# Designing a minibinder for 3-hydroxybutyryl-CoA dehydrogenase

Target, 3-hydroxybutyryl-CoA dehydrogenase from Gammaproteobacteria (possibly a single domain): MAESNAAIQSAAIIGAGTMGRGIAYLFAQKGIRTVLYNRNGNTLNQAREYIAQDLNKKVEQGKIALQDKGAVLANLMFTSVFEAIADSELVIETIAEQEQTKLEVLAAIAAVVKPEHADRHQYLLTVA

Starting binder, 65 residues: EIKIKYLKVKNKKDVENIKGEDIVILDIKKGGKSLKEIVDFILEIKEIVKKKSGKKQVYIVINEQ

Predicted starting complex, target first:
């Protein structure tokens, strides 16, 4: 098939702040099934409301059809369940600063790579 | 043991030599780029990594600096 290598079918965004929700919104508009993950449910609700409001504005302005809004929203999954990111082709972390500890980064990756071994794992990190 | 490689990526050339790591984390600086520019860059990088290495999953960290 012509698009087997041309398009990303799935993505996961870790962090639902301004950057993360913006990226998720752009991916959803491109037709990519996108999981937007955040530990804090209030942040997820704010992201959902932001995207819905922007889509509503575009429908009111005649820039997109109502069914286009529905299609974009159907591409988004808002969740506080970290394991939902496991099968995405692309995982993007948007937590901006280097405040993330080595252990937090490794734990996030372990949950994605080997879910059944998440409680018994050893990692070797090489920084280039 | 899982081998993880963390790479700072400024341009597409930085990912052309990715090969046999179990996991590759790509650190991309946002800088003055718009979100659209970052998304476009990420999609280009994902295509390169998939084409050269066959990896199904790519992990990206975006720095706001």
């Amino acid at each position: 098939m012509a698009e087997s290598n041309a398009a990303i079918q799935s993505a996961a965004i870790i962090g639902a702040g301004t950057m993360g929700r913006g990226i998720a919104y752009l991916f959803a508009q491109k037709g990519i099934r996108t999981v937007l993950y955040n530990r804090n449910g209030n942040t997820l609700n704010q992201a959902r409301e932001y995207i819905a409001q922007d889509l509503n504005k575009k429908v009111e302005q005649g820039k997109i059809a109502l069914q286009d809004k529905g299609a974009v929203l159907a591409n988004l999954m808002f969740t506080s369940v970290f394991e939902a990111i496991a099968d995405s082709e692309l995982v993007i972390e948007t937590i901006a600063e280097q405040e993330q500890t080595k252990l937090e980064v490794l734990a996030a990756i372990a949950a994605v790579v080997k879910p059944e071994h998440a409680d018994r794992h050893q990692y070797l990190l090489t920084v280039a | 043991e899982i081998k993880i490689k963390y790479l700072k990526v400024k341009n597409k050339k930085d990912v052309e030599n990715i090969k046999g790591e179990d996991i590759v984390i790509l650190d991309i600086k946002k800088g003055g780029k718009s979100l659209k520019e970052i998304v476009d860059f990420i999609l280009e990088i994902k295509e390169i990594v998939k084409k050269k290495s066959g990896k199904k999953q790519v992990y990206i960290v975006i720095n706001e600096q």

The site on the target includes two strands, around L90–I95 and Q122–A128, and a helical face bearing M19, I23, F27 and K30. The binder's first and third strands pair with the target strands, while its helix lies against the helical face. Every structure and binding effect here is computed, not measured.

Mutations are always in the binder. Each trial is compared with the parent sequence, the best design up to that point, which stays the same unless a variant is carried forward.

## The helix and the third strand

Does L35F/Q57L strengthen, weaken or preserve binding to the target?

Result: Weakens, by this estimate. In the binder's helix, L35 rests against target M19 and G22, whereas phenylalanine reaches T18 and M19. Loop residue Q57 hydrogen-bonds to the target backbone at A86 and S88, which leucine's side chain cannot do. The binder moves, and either mutation could be responsible.

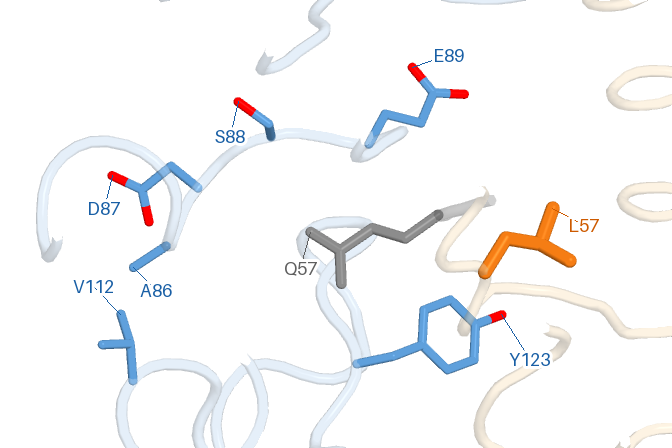
Q57L near target A86, S88 and E89, with the old side chain gray, the new one orange and target residues blue. Here and below, any dashes link polar atoms that lie close in one sampled model; only those that persist from model to model count as bonds in the text.

Could Q57E/I60L give the binder a tighter hold?

Result: No, a looser hold is predicted. Glutamate lacks glutamine's hydrogen-bond donor, and position 57 leaves target A86 and S88 for R120, H121 and Q122. In the third strand, L60 keeps its predecessor's contacts and adds target L124 and L125. These come with a displaced binder, whose I42 and V58 lose target L90.

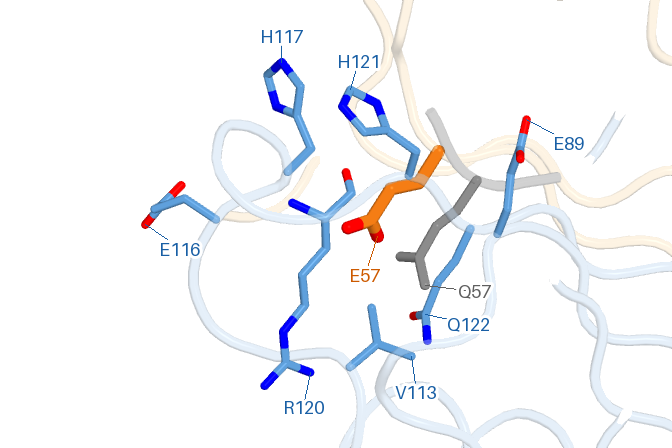
Q57E with target R120, H121 and Q122.

Would you keep the L35M/I62G variant or drop it?

Result: Drop it; predicted binding suffers. M35 extends its reach to target I23 and L26, but glycine removes the third-strand side chain that lies against target M19 and I92. Its backbone now pairs with target T126 and V127 instead of E93. Losing that hydrophobic anchor may be what lets the binder slide.

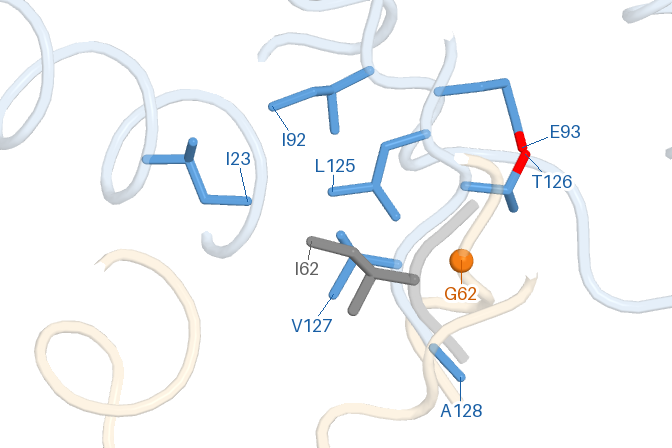
I62G with target I92, E93, T126 and V127.

What is the expected effect of E47A/I62Q?

Result: Expected to diminish binding. Helix position 47 only grazes the target with either residue. Q62 abandons target M19, I92 and E93 for A128, and the binder again settles differently. A polar amide is probably a poor match for the greasy surface that isoleucine covers.

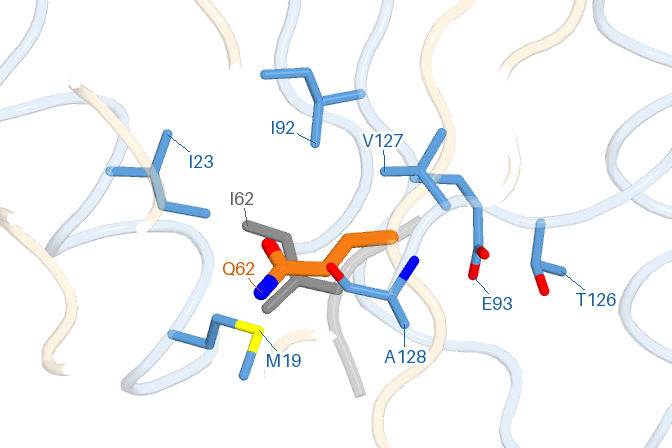
I62Q with target M19, I92 and A128.

Does L35V/K46H strengthen, weaken or preserve binding?

Result: Preserves it, by this estimate. The smaller V35 is still hydrophobic, keeping target M19 and G22 and adding I23. Further along the helix, H46 stays against target I8 and exchanges E89 for L90. Binder I62 and E64 lose target M19, so gains and losses may cancel.

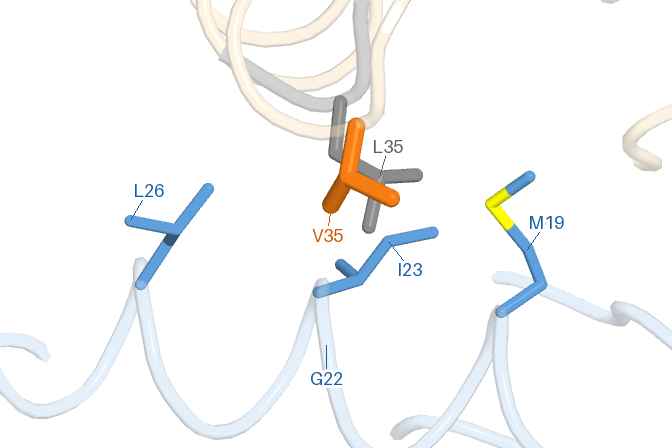
L35V with target M19, G22 and I23.

## The strands and the helix's target-facing side

Could I4L/I23M tighten the hold?

Result: No, the modelled hold stays similar. In the first strand, L4 loses target Y123 but retains L125 and the backbone bonds to L124 and T126. In the second, binder position 23 trades target I109 and V113 for A110 and Y123. Both swaps remain hydrophobic, which may be why they are tolerated.

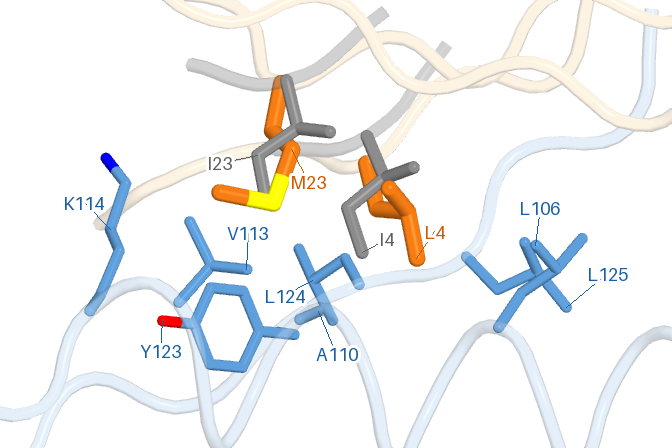
I4L and I23M with target A110, Y123, L124 and L125.

Would you keep D40E/V61N or drop it?

Result: Drop it; computed binding suffers. The helix's D40 forms a salt bridge with target K30, while the longer glutamate finds no lasting partner. In the third strand, N61 hydrogen-bonds to target E93, which valine only brushes. The binder is repositioned, and the new bond apparently fails to compensate.

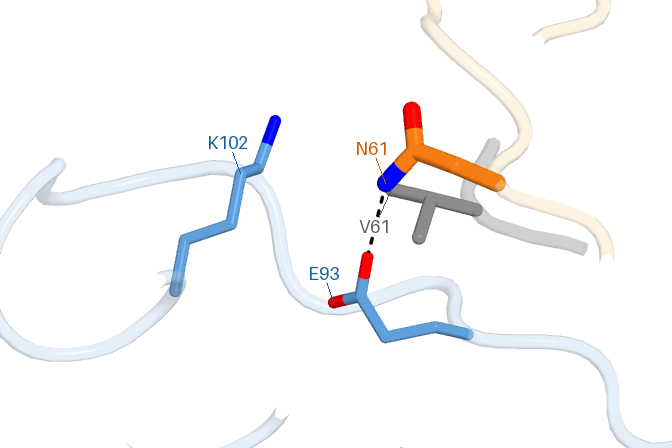
V61N with target E93 and K102.

What effect is expected from E1M/K46A?

Result: Expected to enhance binding, and this variant becomes the parent sequence. The N-terminal residue touches target L124 before and after, though methionine is a more natural partner for leucine. A46 keeps target I8 and trades E89 for L90. Binder L35, L43 and K50 gain target L26, I32 and A6 respectively, although I42 loses L90. Alanine may let the helix sit closer, but neither mutation is tested alone.

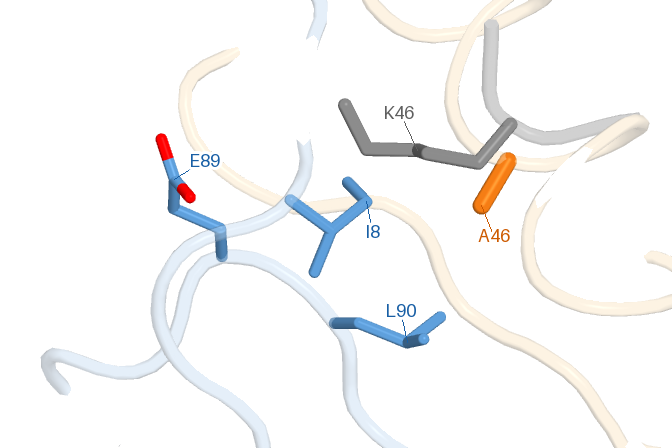
K46A with target I8, E89 and L90.

Does I4L/K50T strengthen, weaken or preserve binding?

Result: Weakens, by this estimate. L4 again gives up target Y123 while holding its strand pairing. In the helix, K50 hydrogen-bonds to the target backbone at N5 and A7, touches A6 and forms a salt bridge with E89. Short, uncharged threonine does none of this. Since I4L is tolerated in its earlier pairing, K50T is the likelier cause.

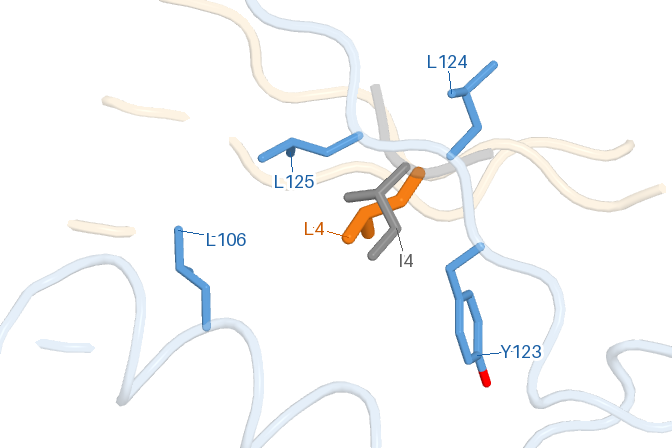
I4L with target Y123, L124 and L125.

Could K5R/A46R give a tighter hold?

Result: No, a looser hold is predicted. First-strand R5 makes firmer contact with target T126 than lysine does, and R46 gains a salt bridge to target E89. However, position 46 loses target L90, binder L35 loses L26, and binder E47 and K50 both lose A6. Arginine's bulk may push the helix outward.

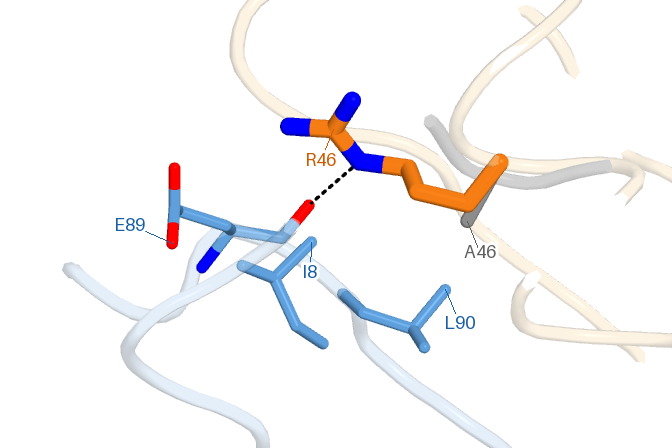
A46R with target I8, E89 and L90.

Would you keep I23T/K56E or drop it?

Result: Either way; predicted binding is about the same, so the parent sequence stays. Threonine gives up binder I23's contact with target V113. Loop position 56 only skims target S88 and E89 with either charge. Both positions seem peripheral.

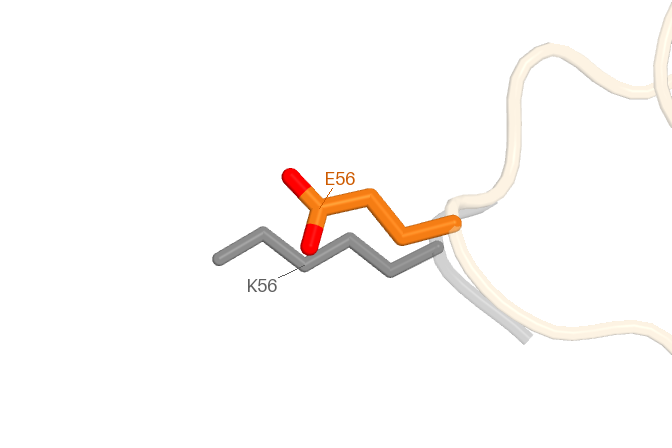
K56E, with no target residue close enough to be drawn.

What is the expected effect of L43F/E47D?

Result: Expected to have little effect. F43 meets the same target residues as leucine, I8, F27, K30 and I32, so this largely hydrophobic patch appears to accept a ring. The shorter D47 loses target A6 and A7 without an evident net cost.

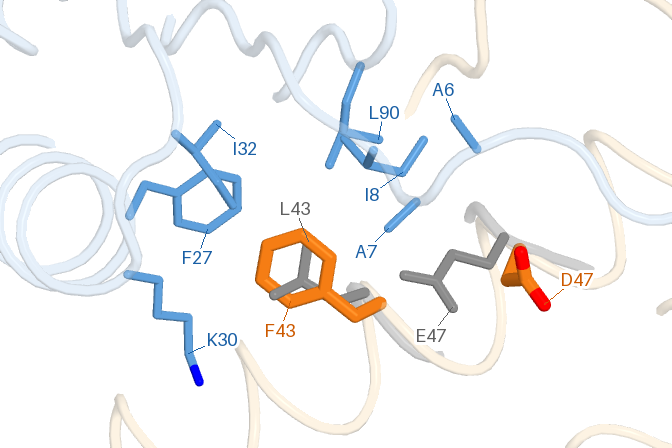
L43F and E47D with target A6, A7, I8, F27, K30 and I32.

## The two pairing strands

Does V58T/I60V strengthen, weaken or preserve binding?

Result: Preserves it, by this estimate. T58 keeps valine's backbone bonds to target E89 and V91 and its contact with L90. V60 remains paired with target V91 and E93, its side chain moving from L90 to I92. Both replacements are beta-branched, a shape that suits strands.

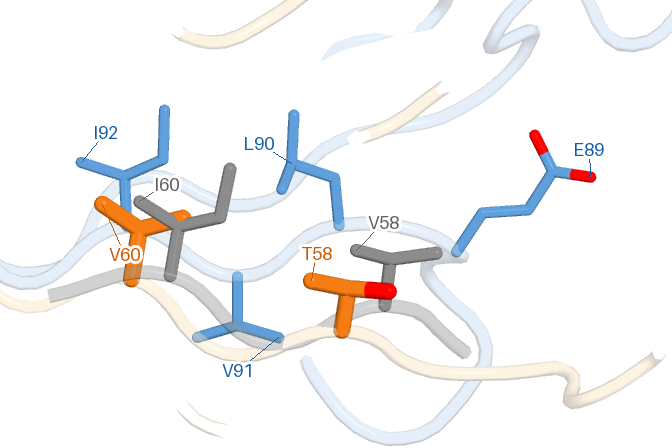
V58T and I60V with target E89, L90, V91 and I92.

Could V61R/I62L tighten the hold?

Result: Yes, a tighter hold is predicted, and this variant becomes the parent sequence. Where valine scarcely reaches target E93 and V105, R61 forms salt bridges with E93 and E104, hydrogen-bonds to Q100 and lies along I95 and A108. Its length and charge suit this acidic patch. L62 keeps target M19, I92 and E93 and extends the backbone pairing to I95. Both mutations may contribute.

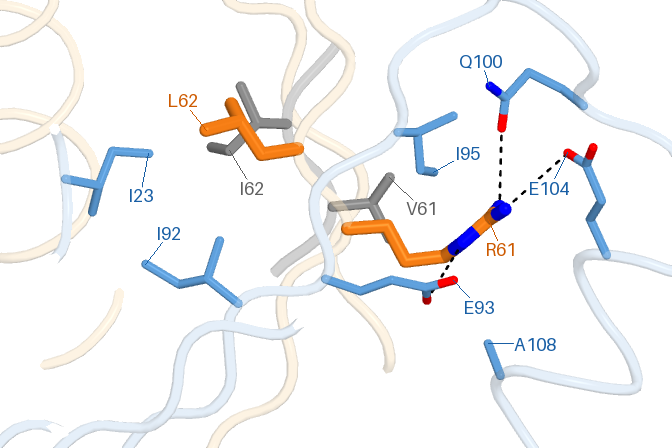
V61R and I62L with target I92, E93, I95, Q100 and E104.

Would you keep K8L/R61A or drop it?

Result: Drop it; predicted binding suffers. First-strand position 8 goes from a glancing contact with target A128 to none. Alanine at 61 forfeits the salt bridges to target E93 and E104 and the hydrogen bond to Q100. That much greater loss suggests the arginine matters.

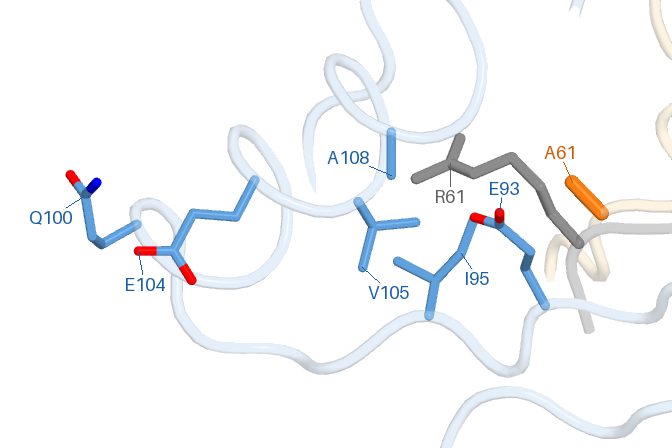
R61A with target E93, Q100 and E104.

What effect is expected from I60M/L62Y?

Result: Expected to diminish binding greatly. M60 keeps its pairing and adds target I92 to L90. Y62 retains target M19 but trades I92 for I23 and T94, losing the backbone bond to I95. The binder changes position, and its N-terminal residues lose several contacts. Tyrosine may be too bulky here.

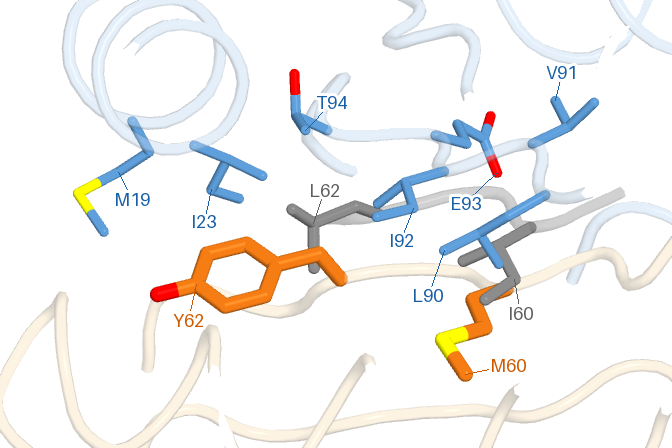
I60M and L62Y with target M19, I23, L90, I92 and T94.

Does D40E/L62N strengthen, weaken or preserve binding?

Result: Weakens it sharply, by this estimate. This time E40 keeps the salt bridge to target K30, which points suspicion at position 62. Asparagine is close to leucine in size but polar, and although it reaches target V127, it loses I92 and the backbone bond to I95. The binder shifts, and its N-terminal end loses contacts with target Q122, Y123 and L124.

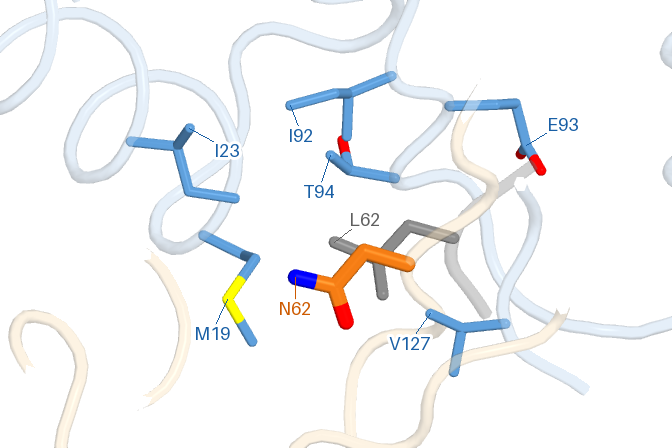
L62N with target M19, I92 and V127.

Could K5F/V58Y give a tighter hold?

Result: No, the modelled hold is much looser. Position 5 makes only faint contact with target T126 either way. Y58 keeps the backbone bonds to target E89 and V91 but loses L90, and binder I25, Y59 and N63 lose target A108, A111 and Q98 respectively. The ring may not fit where valine does, though the contacts do not fully explain so large a drop.

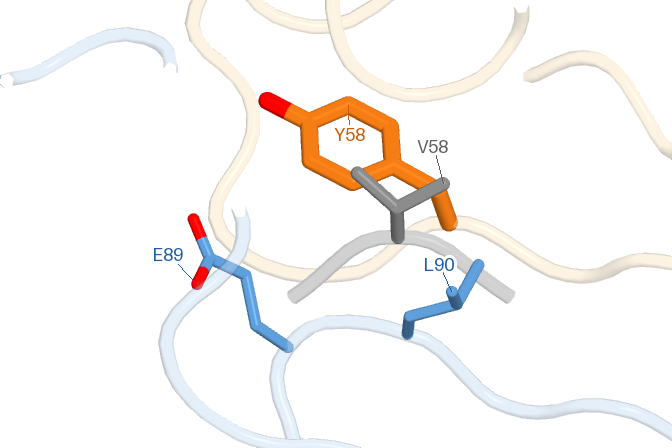
V58Y with target E89 and L90.

Would you keep K3L/I4L or drop it?

Result: Either way; computed binding hardly changes, and the parent sequence stays. L3 touches target L124 just as lysine does. L4 loses target Y123 but keeps I109, L125 and its backbone bonds. Pairing seems to matter more than the exact side chain in this stretch.

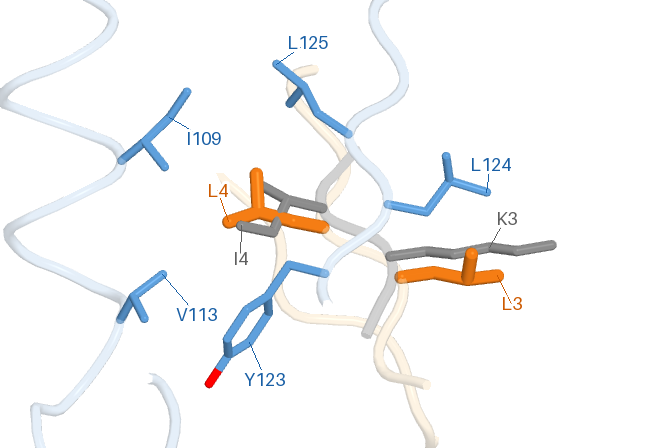
K3L and I4L with target I109, Y123, L124 and L125.

## What the target wants

The best design carries E1M/K46A/V61R/I62L. It is predicted to bind far better than the starting binder, and its interface is modelled with confidence.

Final sequence: MIKIKYLKVKNKKDVENIKGEDIVILDIKKGGKSLKEIVDFILEIAEIVKKKSGKKQVYIRLNEQ

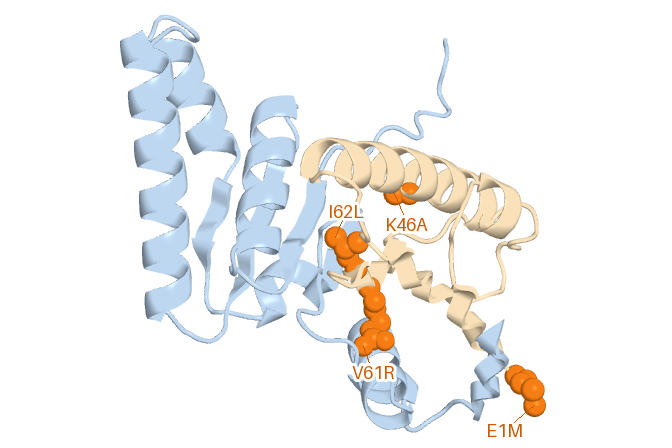
The final complex, with the target pale blue, the binder pale orange and the side chains that differ from the start as orange spheres.

The predictions favor a binder that pairs with both target strands: binder positions 2, 4 and 6 along target Q122–A128, and 58, 60 and 62 along E89–I95. They favor isoleucine or leucine at 4, valine or threonine at 58, and isoleucine or valine at 60. Position 62 suits leucine or isoleucine against target M19 and I92, and 61 suits arginine reaching target E93 and E104.

Along the binder's helix, they favor hydrophobic residues at 35, 39 and 43 and a small alanine at 46. The polar anchors to retain are D40 against target K30, K50 against E89 and the nearby backbone, and loop residue Q57 against the backbone at A86 and S88.

Because every mutation is tested with a partner, the warnings are inferences. The predictions argue against glycine, polar amides or tyrosine at 62, tyrosine at 58, arginine at 46, leucine or glutamate at 57, and shortening K50 or R61. They also disfavor variants whose new contacts come with a displaced binder.